# Minibinder design against a RelE/ParE family toxin

The target is a type II toxin-antitoxin system RelE/ParE family toxin from Chloroflexota.

Target sequence: MDDWEIESSPEVDAFIVDNAGLSDELIDAIETLKLTEGLPDIGAMEVEPNLFYWLTAGHIVIYRRVAEKKRVRLISIKPDD

Starting binder sequence: SLENLSEEELIEMLKNQAESMYKIVRQIIKDWAKANGLSLDDPEIKEFFAKLEKFHEEIVEYIEKNPKDITLAEIKQLFKDLPKKILGL

A model of the two together, with the target as the first chain:
């Protein structure tokens, strides 16, 4: 029985390392993508097929949704300007 | 559910959606400009930001006057179509 999982990326890993002190709020918000199956109710936009920009916790989280594998692949995290 | 919200709470939720969509489209324009080697100070890019800002203000005004006539999904769709119109995609 497969559950939805979040896959990081080298760019996201580097962002997290370079920005030690990311709020628990952001990390917790990203984890909710497992529960919403990569489809949050508010603040997300599918800009191209399976590519999402999501404004949450003061950041724009960019991710791909790979429904056939039940995976959310994090591409980038950017501060909200 | 949305049915249990006061009108003021509904307006706030809809405006928060519109603000989120505005910020996402703003970032899309920034990302597109950088991918094409354009400065964010380029007059064409500044015009795109101005059009986006005006569109956002119009949506906020509509929400404040007609909060029961628009949904979270409709707000998202209005902003989703905008990059194609602004950028000619």
């Amino acid at each position: 029985m497969d559950d939805w999982e979040i896959e990081s990326s080298p760019e996201v890993d580097a962002f997290i390392v370079d920005n030690a002190g990311l709020s628990d709020e952001l990390i917790d918000a990203i984890e909710t993508l497992k529960l919403t199956e990569g489809l949050p109710d508010i603040g997300a936009m599918e800009v191209e097929p399976n590519l999402f920009y999501w404004l949450t916790a003061g950041h724009i989280v960019i991710y791909r949704r790979v429904a056939e594998k039940k995976r959310v692949r994090l591409i980038s995290i950017k501060p909200d300007d | 559910s949305l049915e249990n919200l006061s009108e003021e709470e509904l307006i706030e939720m809809l405006k928060n959606q519109a603000e989120s969509m505005y910020k996402i489209v703003r970032q899309i324009i920034k990302d597109w400009a950088k991918a094409n080697g354009l400065s964010l100070d380029d007059p064409e890019i500044k015009e795109f930001f101005a059009k986006l800002e005006k569109f956002h203000e119009e949506i906020v005004e509509y929400i404040e006057k007609n909060p029961k006539d628009i949904t979270l999904a409709e707000i998202k769709q209005l902003f989703k179509d905008l990059p194609k119109k602004i950028l000619g995609l």

All structures and binding outcomes here are computed predictions, not measurements.

## Variant 1

Should the binder with mutations M21I, R26I and K30Y bind worse than the starting design?

Result: No, it should bind about the same. In binder helix 1, I21 keeps methionine's contact with target G43 and trades target A44 for M45. Binder R26 and K30 hold target D81 by a backbone hydrogen bond and a salt bridge, and their replacements do neither. New packing of binder M13 against target I42 and binder I24 against target W54 may compensate, but the three mutations cannot be judged separately. The starting design remains the parent, the best design so far, from which the next variant is made.

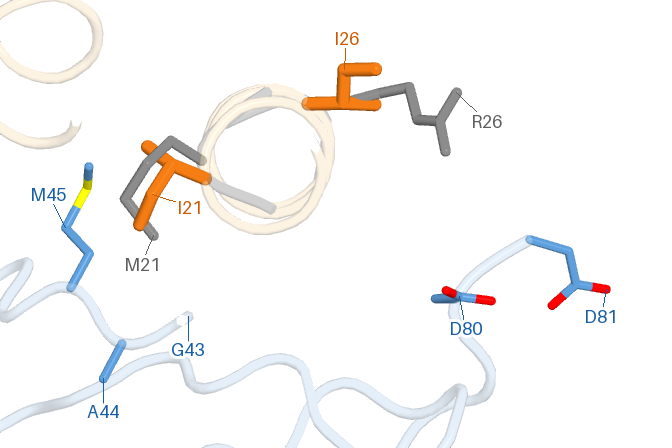
M21I and R26I near target G43, A44, M45, D80 and D81, with old side chains gray, new ones orange and target residues blue. In every panel, a dashed line is a polar contact in that particular model; the description keeps to bonds found in a majority of the models.

## Variant 2

Might the M21N variant be expected to bind more poorly?

Result: Yes, poorer binding is expected. Binder M21 lies against target G43 and A44, whereas asparagine meets only target M45. Binder L72 also loses target I42. A short, polar amide probably covers this nonpolar patch less well, and the parent keeps M21.

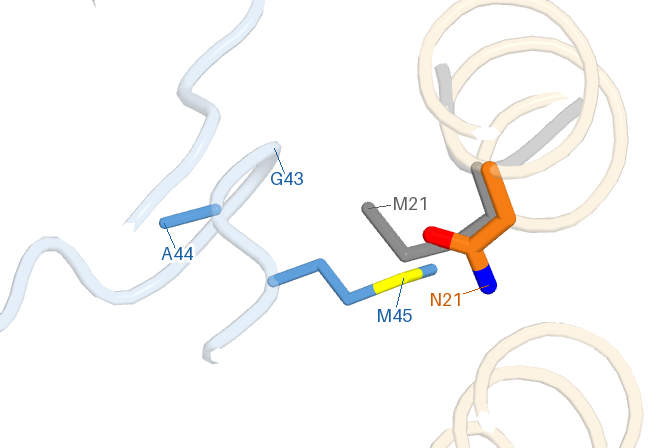
M21N beside target G43, A44 and M45.

## Variant 3

With K23D, does binding to the target drop?

Result: Yes, predicted binding drops. K23, in binder helix 1, rests against target L55 and D80 and forms a salt bridge with the latter. Aspartate touches both but puts a negative charge beside another. Turning attraction into repulsion is the likely cost, and K23 stays.

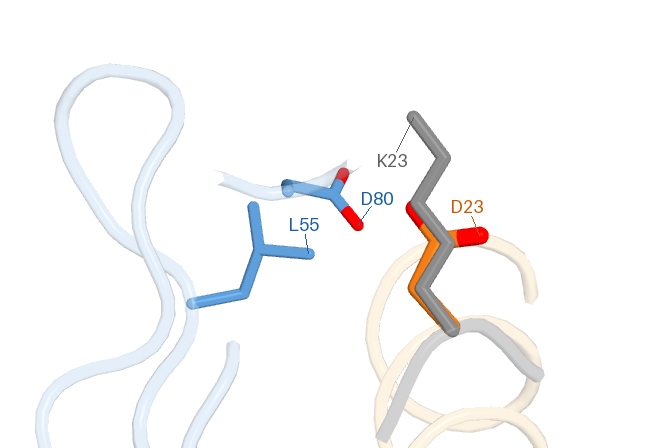
K23D beside target L55 and D80.

## Variant 4

What is the verdict on F79L?

Result: Detrimental, by prediction. Both side chains, in binder helix 3, only graze target M45. Elsewhere, binder K23 leaves target L55, binder L72 leaves target I42, and binder K80 loses its hydrogen bond to the backbone of target E46. The larger ring may help position these other residues. F79 is retained.

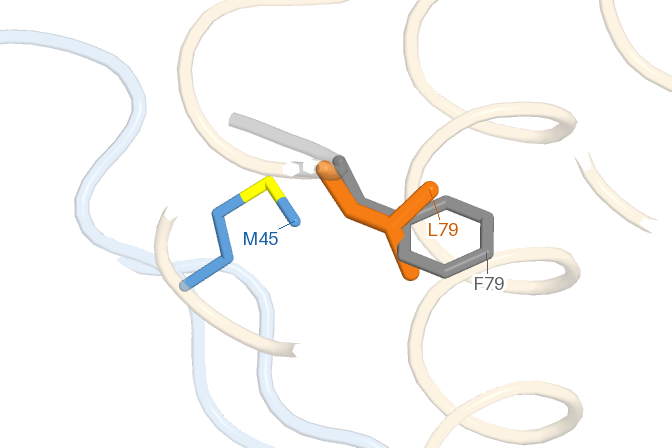
F79L near target M45.

## Variant 5

How does I28V alter the interaction with the target?

Result: The modelled interaction is enhanced. Valine, one carbon smaller, keeps isoleucine's contacts from binder helix 1 to target V47 and Y53, while binder I24 gains target A44. The trim may let the helix settle more snugly on the target's strands. I28V joins the parent.

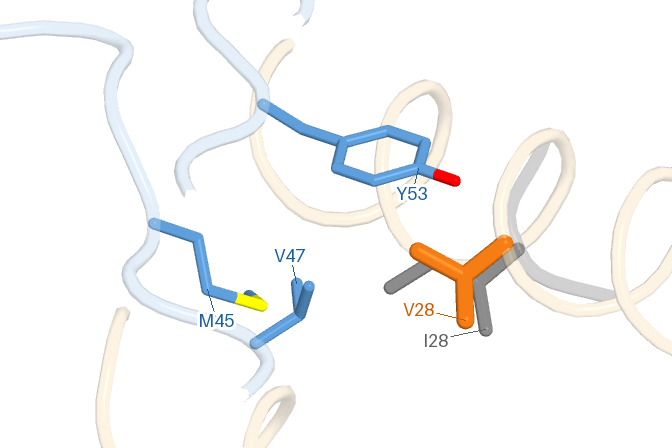
I28V with target M45, V47 and Y53.

## Variant 6

Does the V25Q variant bind more tightly than the parent?

Result: No, predicted binding is essentially unchanged. Glutamine, like valine, contacts target M45 from binder helix 1, so a polar group seems tolerable here. Binder K80 loses its hydrogen bond to target E46 without evident net cost. The parent keeps V25.

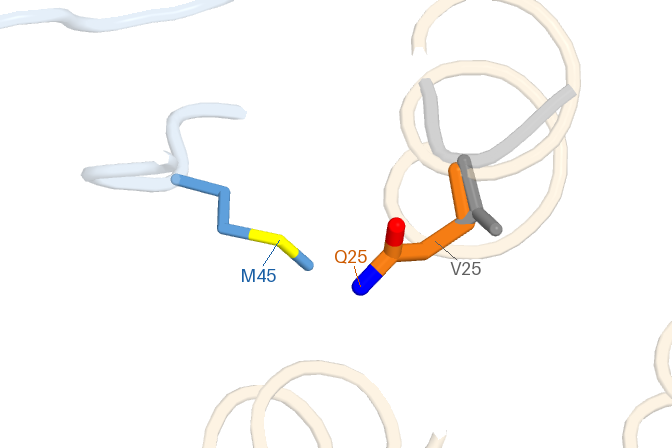
V25Q beside target M45.

## Variant 7

Should the K76M variant bind worse than the parent?

Result: No, it is predicted to bind better. K76, in binder helix 3, hydrogen bonds to the backbone of target A44. Methionine gives up that bond to lie against target M45, and binder Q17 gains contact with target I42. Nonpolar packing here appears to be worth more than a hydrogen bond from a charged group. K76M is carried forward.

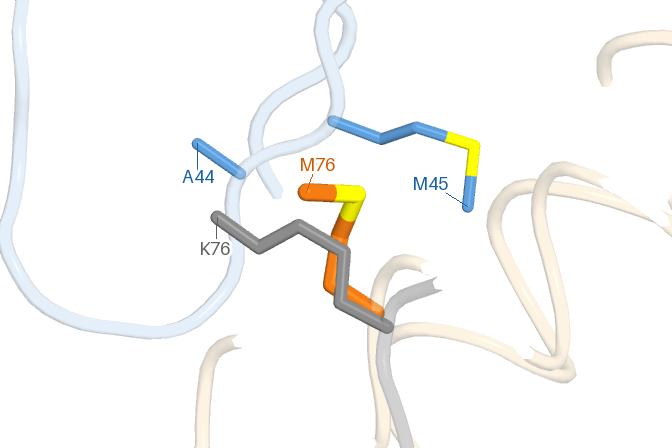
K76M with target A44 and M45.

## Variant 8

Might K68Y be expected to weaken binding?

Result: No, similar binding is expected. The position is in a binder loop, where neither residue makes lasting contact with the target. Binder D31 gains packing against target Y53 and binder Q17 loses target I42, with no apparent net effect. The mutation is not kept.

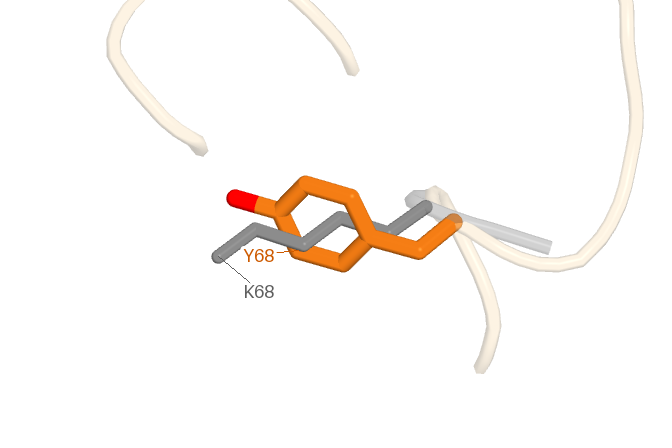
K68Y, with no target residue near enough to draw.

## Variant 9

Does binding drop with Q17S?

Result: Yes, it drops in the model. Q17, in binder helix 1, touches target I42 and hydrogen bonds to the backbone of target G43. Serine does neither, probably because it is too short to reach this loop. Binder M21, L72 and M76 also lose contacts with target A44, I42 and M45 respectively, although binder D31 gains packing against target Y53. Q17 stays.

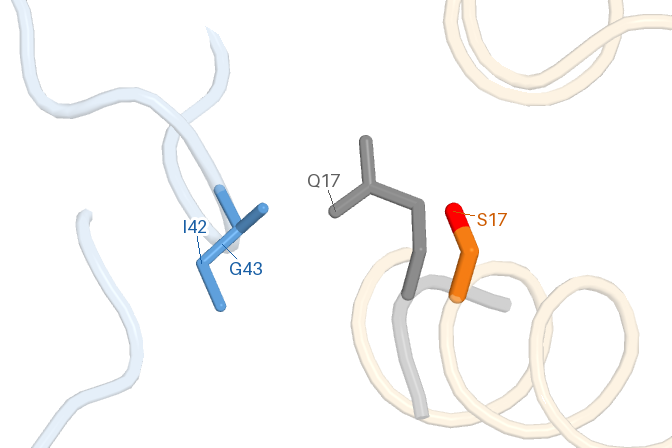
Q17S near target I42 and G43.

## Variant 10

What is the verdict on M21R?

Result: Strongly detrimental, by prediction. In this parent, binder M21 covers target G43, A44 and M45. Arginine replaces that packing with a hydrogen bond to the backbone of target A44. Binder Q17 loses its hold on target I42 and G43, and binder K23 leaves target L55. A large, charged group seems to fit this patch badly enough to disturb its neighbors, and M21 is retained.

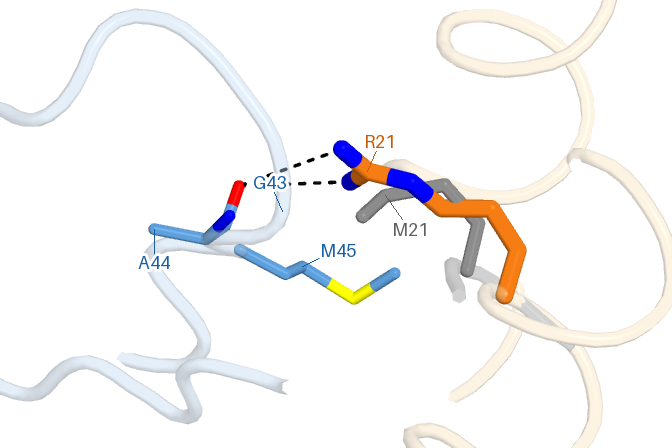
M21R with target G43, A44 and M45.

## Variant 11

How does V25Y alter the interaction?

Result: The computed interaction is greatly diminished. Tyrosine still touches target M45, as valine does, but binder Q17 loses target I42 and G43, and binder M21 loses target A44. Since glutamine is tolerated here, the likely problem is a bulky, rigid ring displacing part of helix 1. The parent is unchanged.

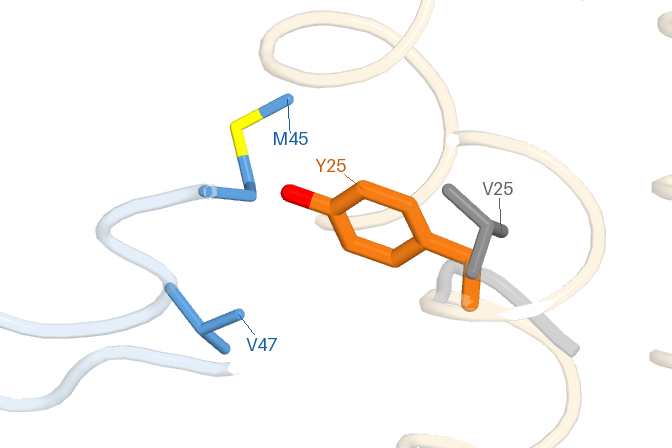
V25Y near target M45 and V47.

## Variant 12

Does the V25K variant bind more tightly than the parent?

Result: No, modelled binding is essentially unchanged. Lysine gives up valine's contact with target M45, which suggests that this contact contributes little. Flexible lysine and glutamine can presumably avoid crowding in a way that tyrosine cannot. V25 stays.

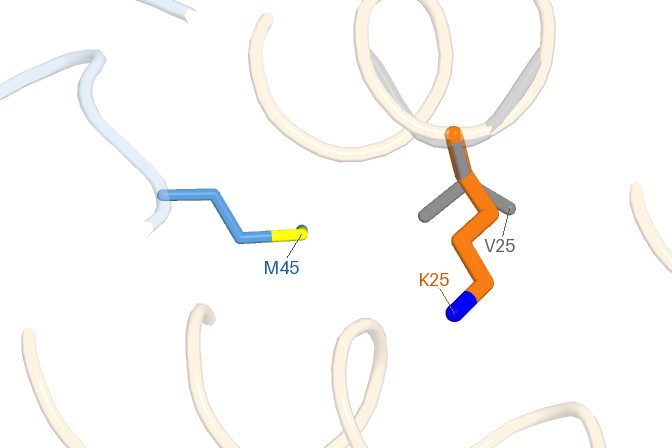
V25K near target M45.

## Variant 13

Should the K80S variant bind worse than the parent?

Result: Yes, it is predicted to bind far worse. K80, in binder helix 3, lies along target M45 and hydrogen bonds to the backbone of target E46. Serine keeps the contact but not the bond, while binder M76 loses target M45 and binder Q17 loses target I42. V25Q loses the same bond without penalty, so the wider loss of packing probably matters too. K80 is retained.

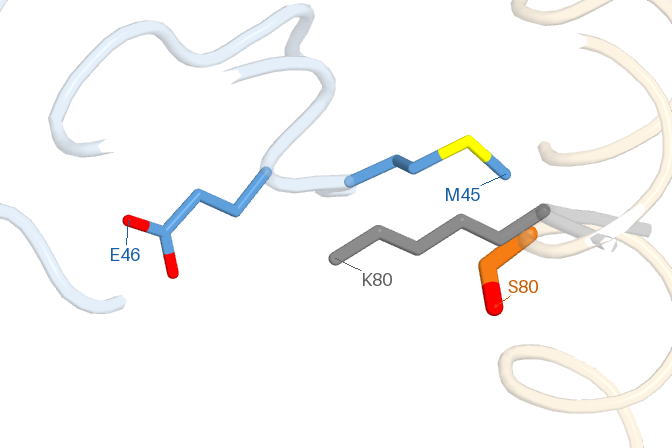
K80S with target M45 and E46.

## Variant 14

Might E61A, A73E and P83M together be expected to weaken binding?

Result: No, better binding is expected. In binder helix 3, P83 has no lasting target contact, whereas methionine reaches target M45 and V47. Binder positions 61, in helix 2, and 73, in helix 3, have no stable target contact before or after, and binder Q17 loses target I42. The added nonpolar packing is a plausible explanation, but no variant isolates P83M, so the gain belongs to the set. All three mutations enter the parent.

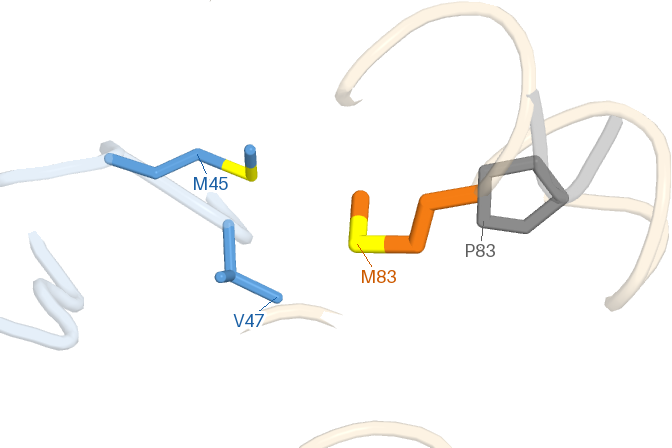
P83M beside target M45 and V47.

## Variant 15

With K30S, does binding drop?

Result: No, predicted binding holds steady. K30, in binder helix 1, forms a salt bridge with target D81 in the starting design but only brushes it in this parent. Serine loses that marginal contact, apparently at little cost. The parent keeps K30.

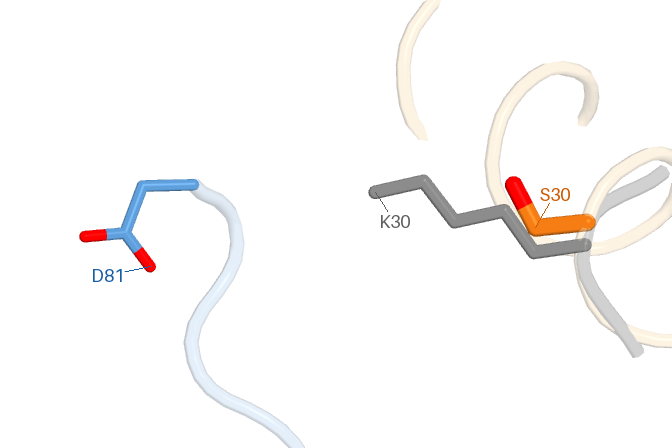
K30S near target D81.

## Variant 16

What is the verdict on M21S?

Result: Detrimental in the model. Methionine spans target G43, A44 and M45, while serine scarcely reaches M45. Binder Q17 loses its hydrogen bond to target G43, and binder K23 and I24 lose target L55 and A44 respectively. New contacts from binder R26 to target D81 and binder M76 to target A44 do not make up the difference. Together with asparagine and arginine, serine suggests that this position needs nonpolar bulk. M21 stays.

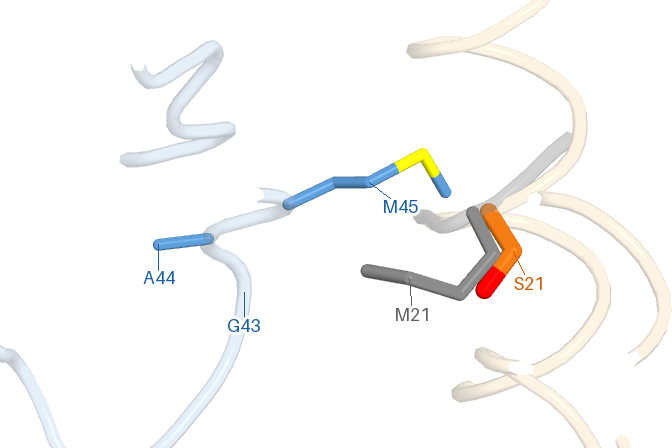
M21S with target G43, A44 and M45.

## Variant 17

How does Q27E alter the interaction?

Result: It leaves the predicted strength about the same. Glutamate, in binder helix 1, keeps glutamine's packing against target Y53, I60 and K78 and adds a salt bridge to that lysine. The cost of stripping water from the charges may cancel their attraction. Q27E is not kept.

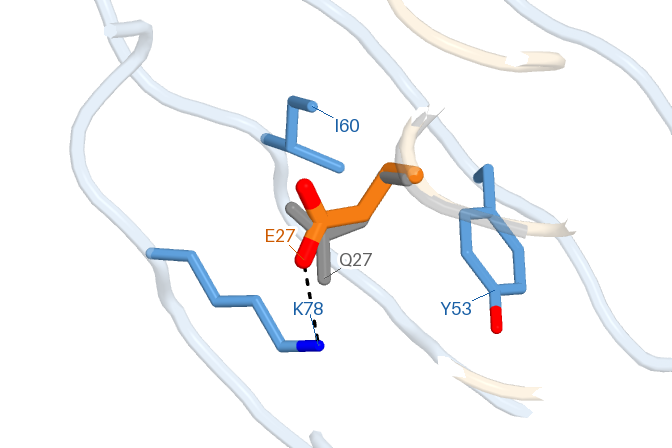
Q27E with target Y53, I60 and K78.

## The final design

The best design is variant 14, which carries I28V, E61A, A73E, K76M and P83M. It is predicted to bind far better than the starting design, and its interface is modelled with confidence.

Final binder sequence: SLENLSEEELIEMLKNQAESMYKIVRQVIKDWAKANGLSLDDPEIKEFFAKLEKFHEEIVAYIEKNPKDITLEEIMQLFKDLMKKILGL

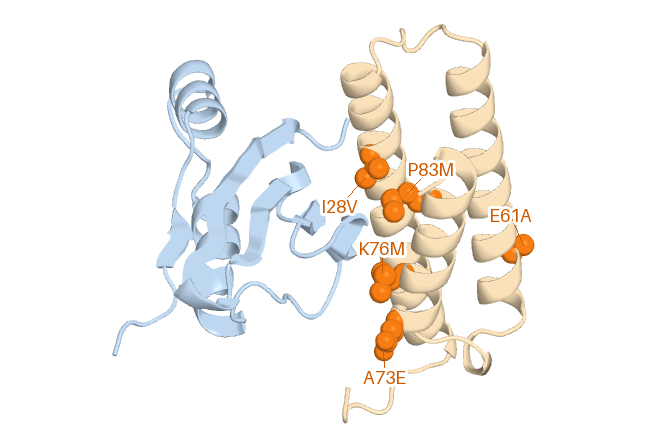
The final complex, with the target pale blue, the binder pale orange and side chains that differ from the start as orange spheres.

## What this target wants from a binder

The predictions favor nonpolar cover over the target's strands, especially A44, M45, V47, Y53 and L55. Binder helix 1 supplies M21, I24 and V28, with valine preferred to isoleucine at 28. Helix 3 adds M76, favored over lysine, and M83, which is tested only in combination. Binder F79 seems to provide indirect support.

Around this patch, they favor long polar side chains: binder Q17 reaching the backbone of target G43, binder K80 reaching the backbone of target E46, and binder K23 pairing with target D80. Binder D31 engages target Y53 and K78, and binder L72 meets target I42, though no mutation tests either. Binder position 27 accepts glutamine or glutamate, and position 30 does not need its charge.

In the binder, the predictions argue against polar or charged residues at 21, a negative charge at 23, a bulky ring at 25, leucine at 79, and shortening 17 or 80 to serine.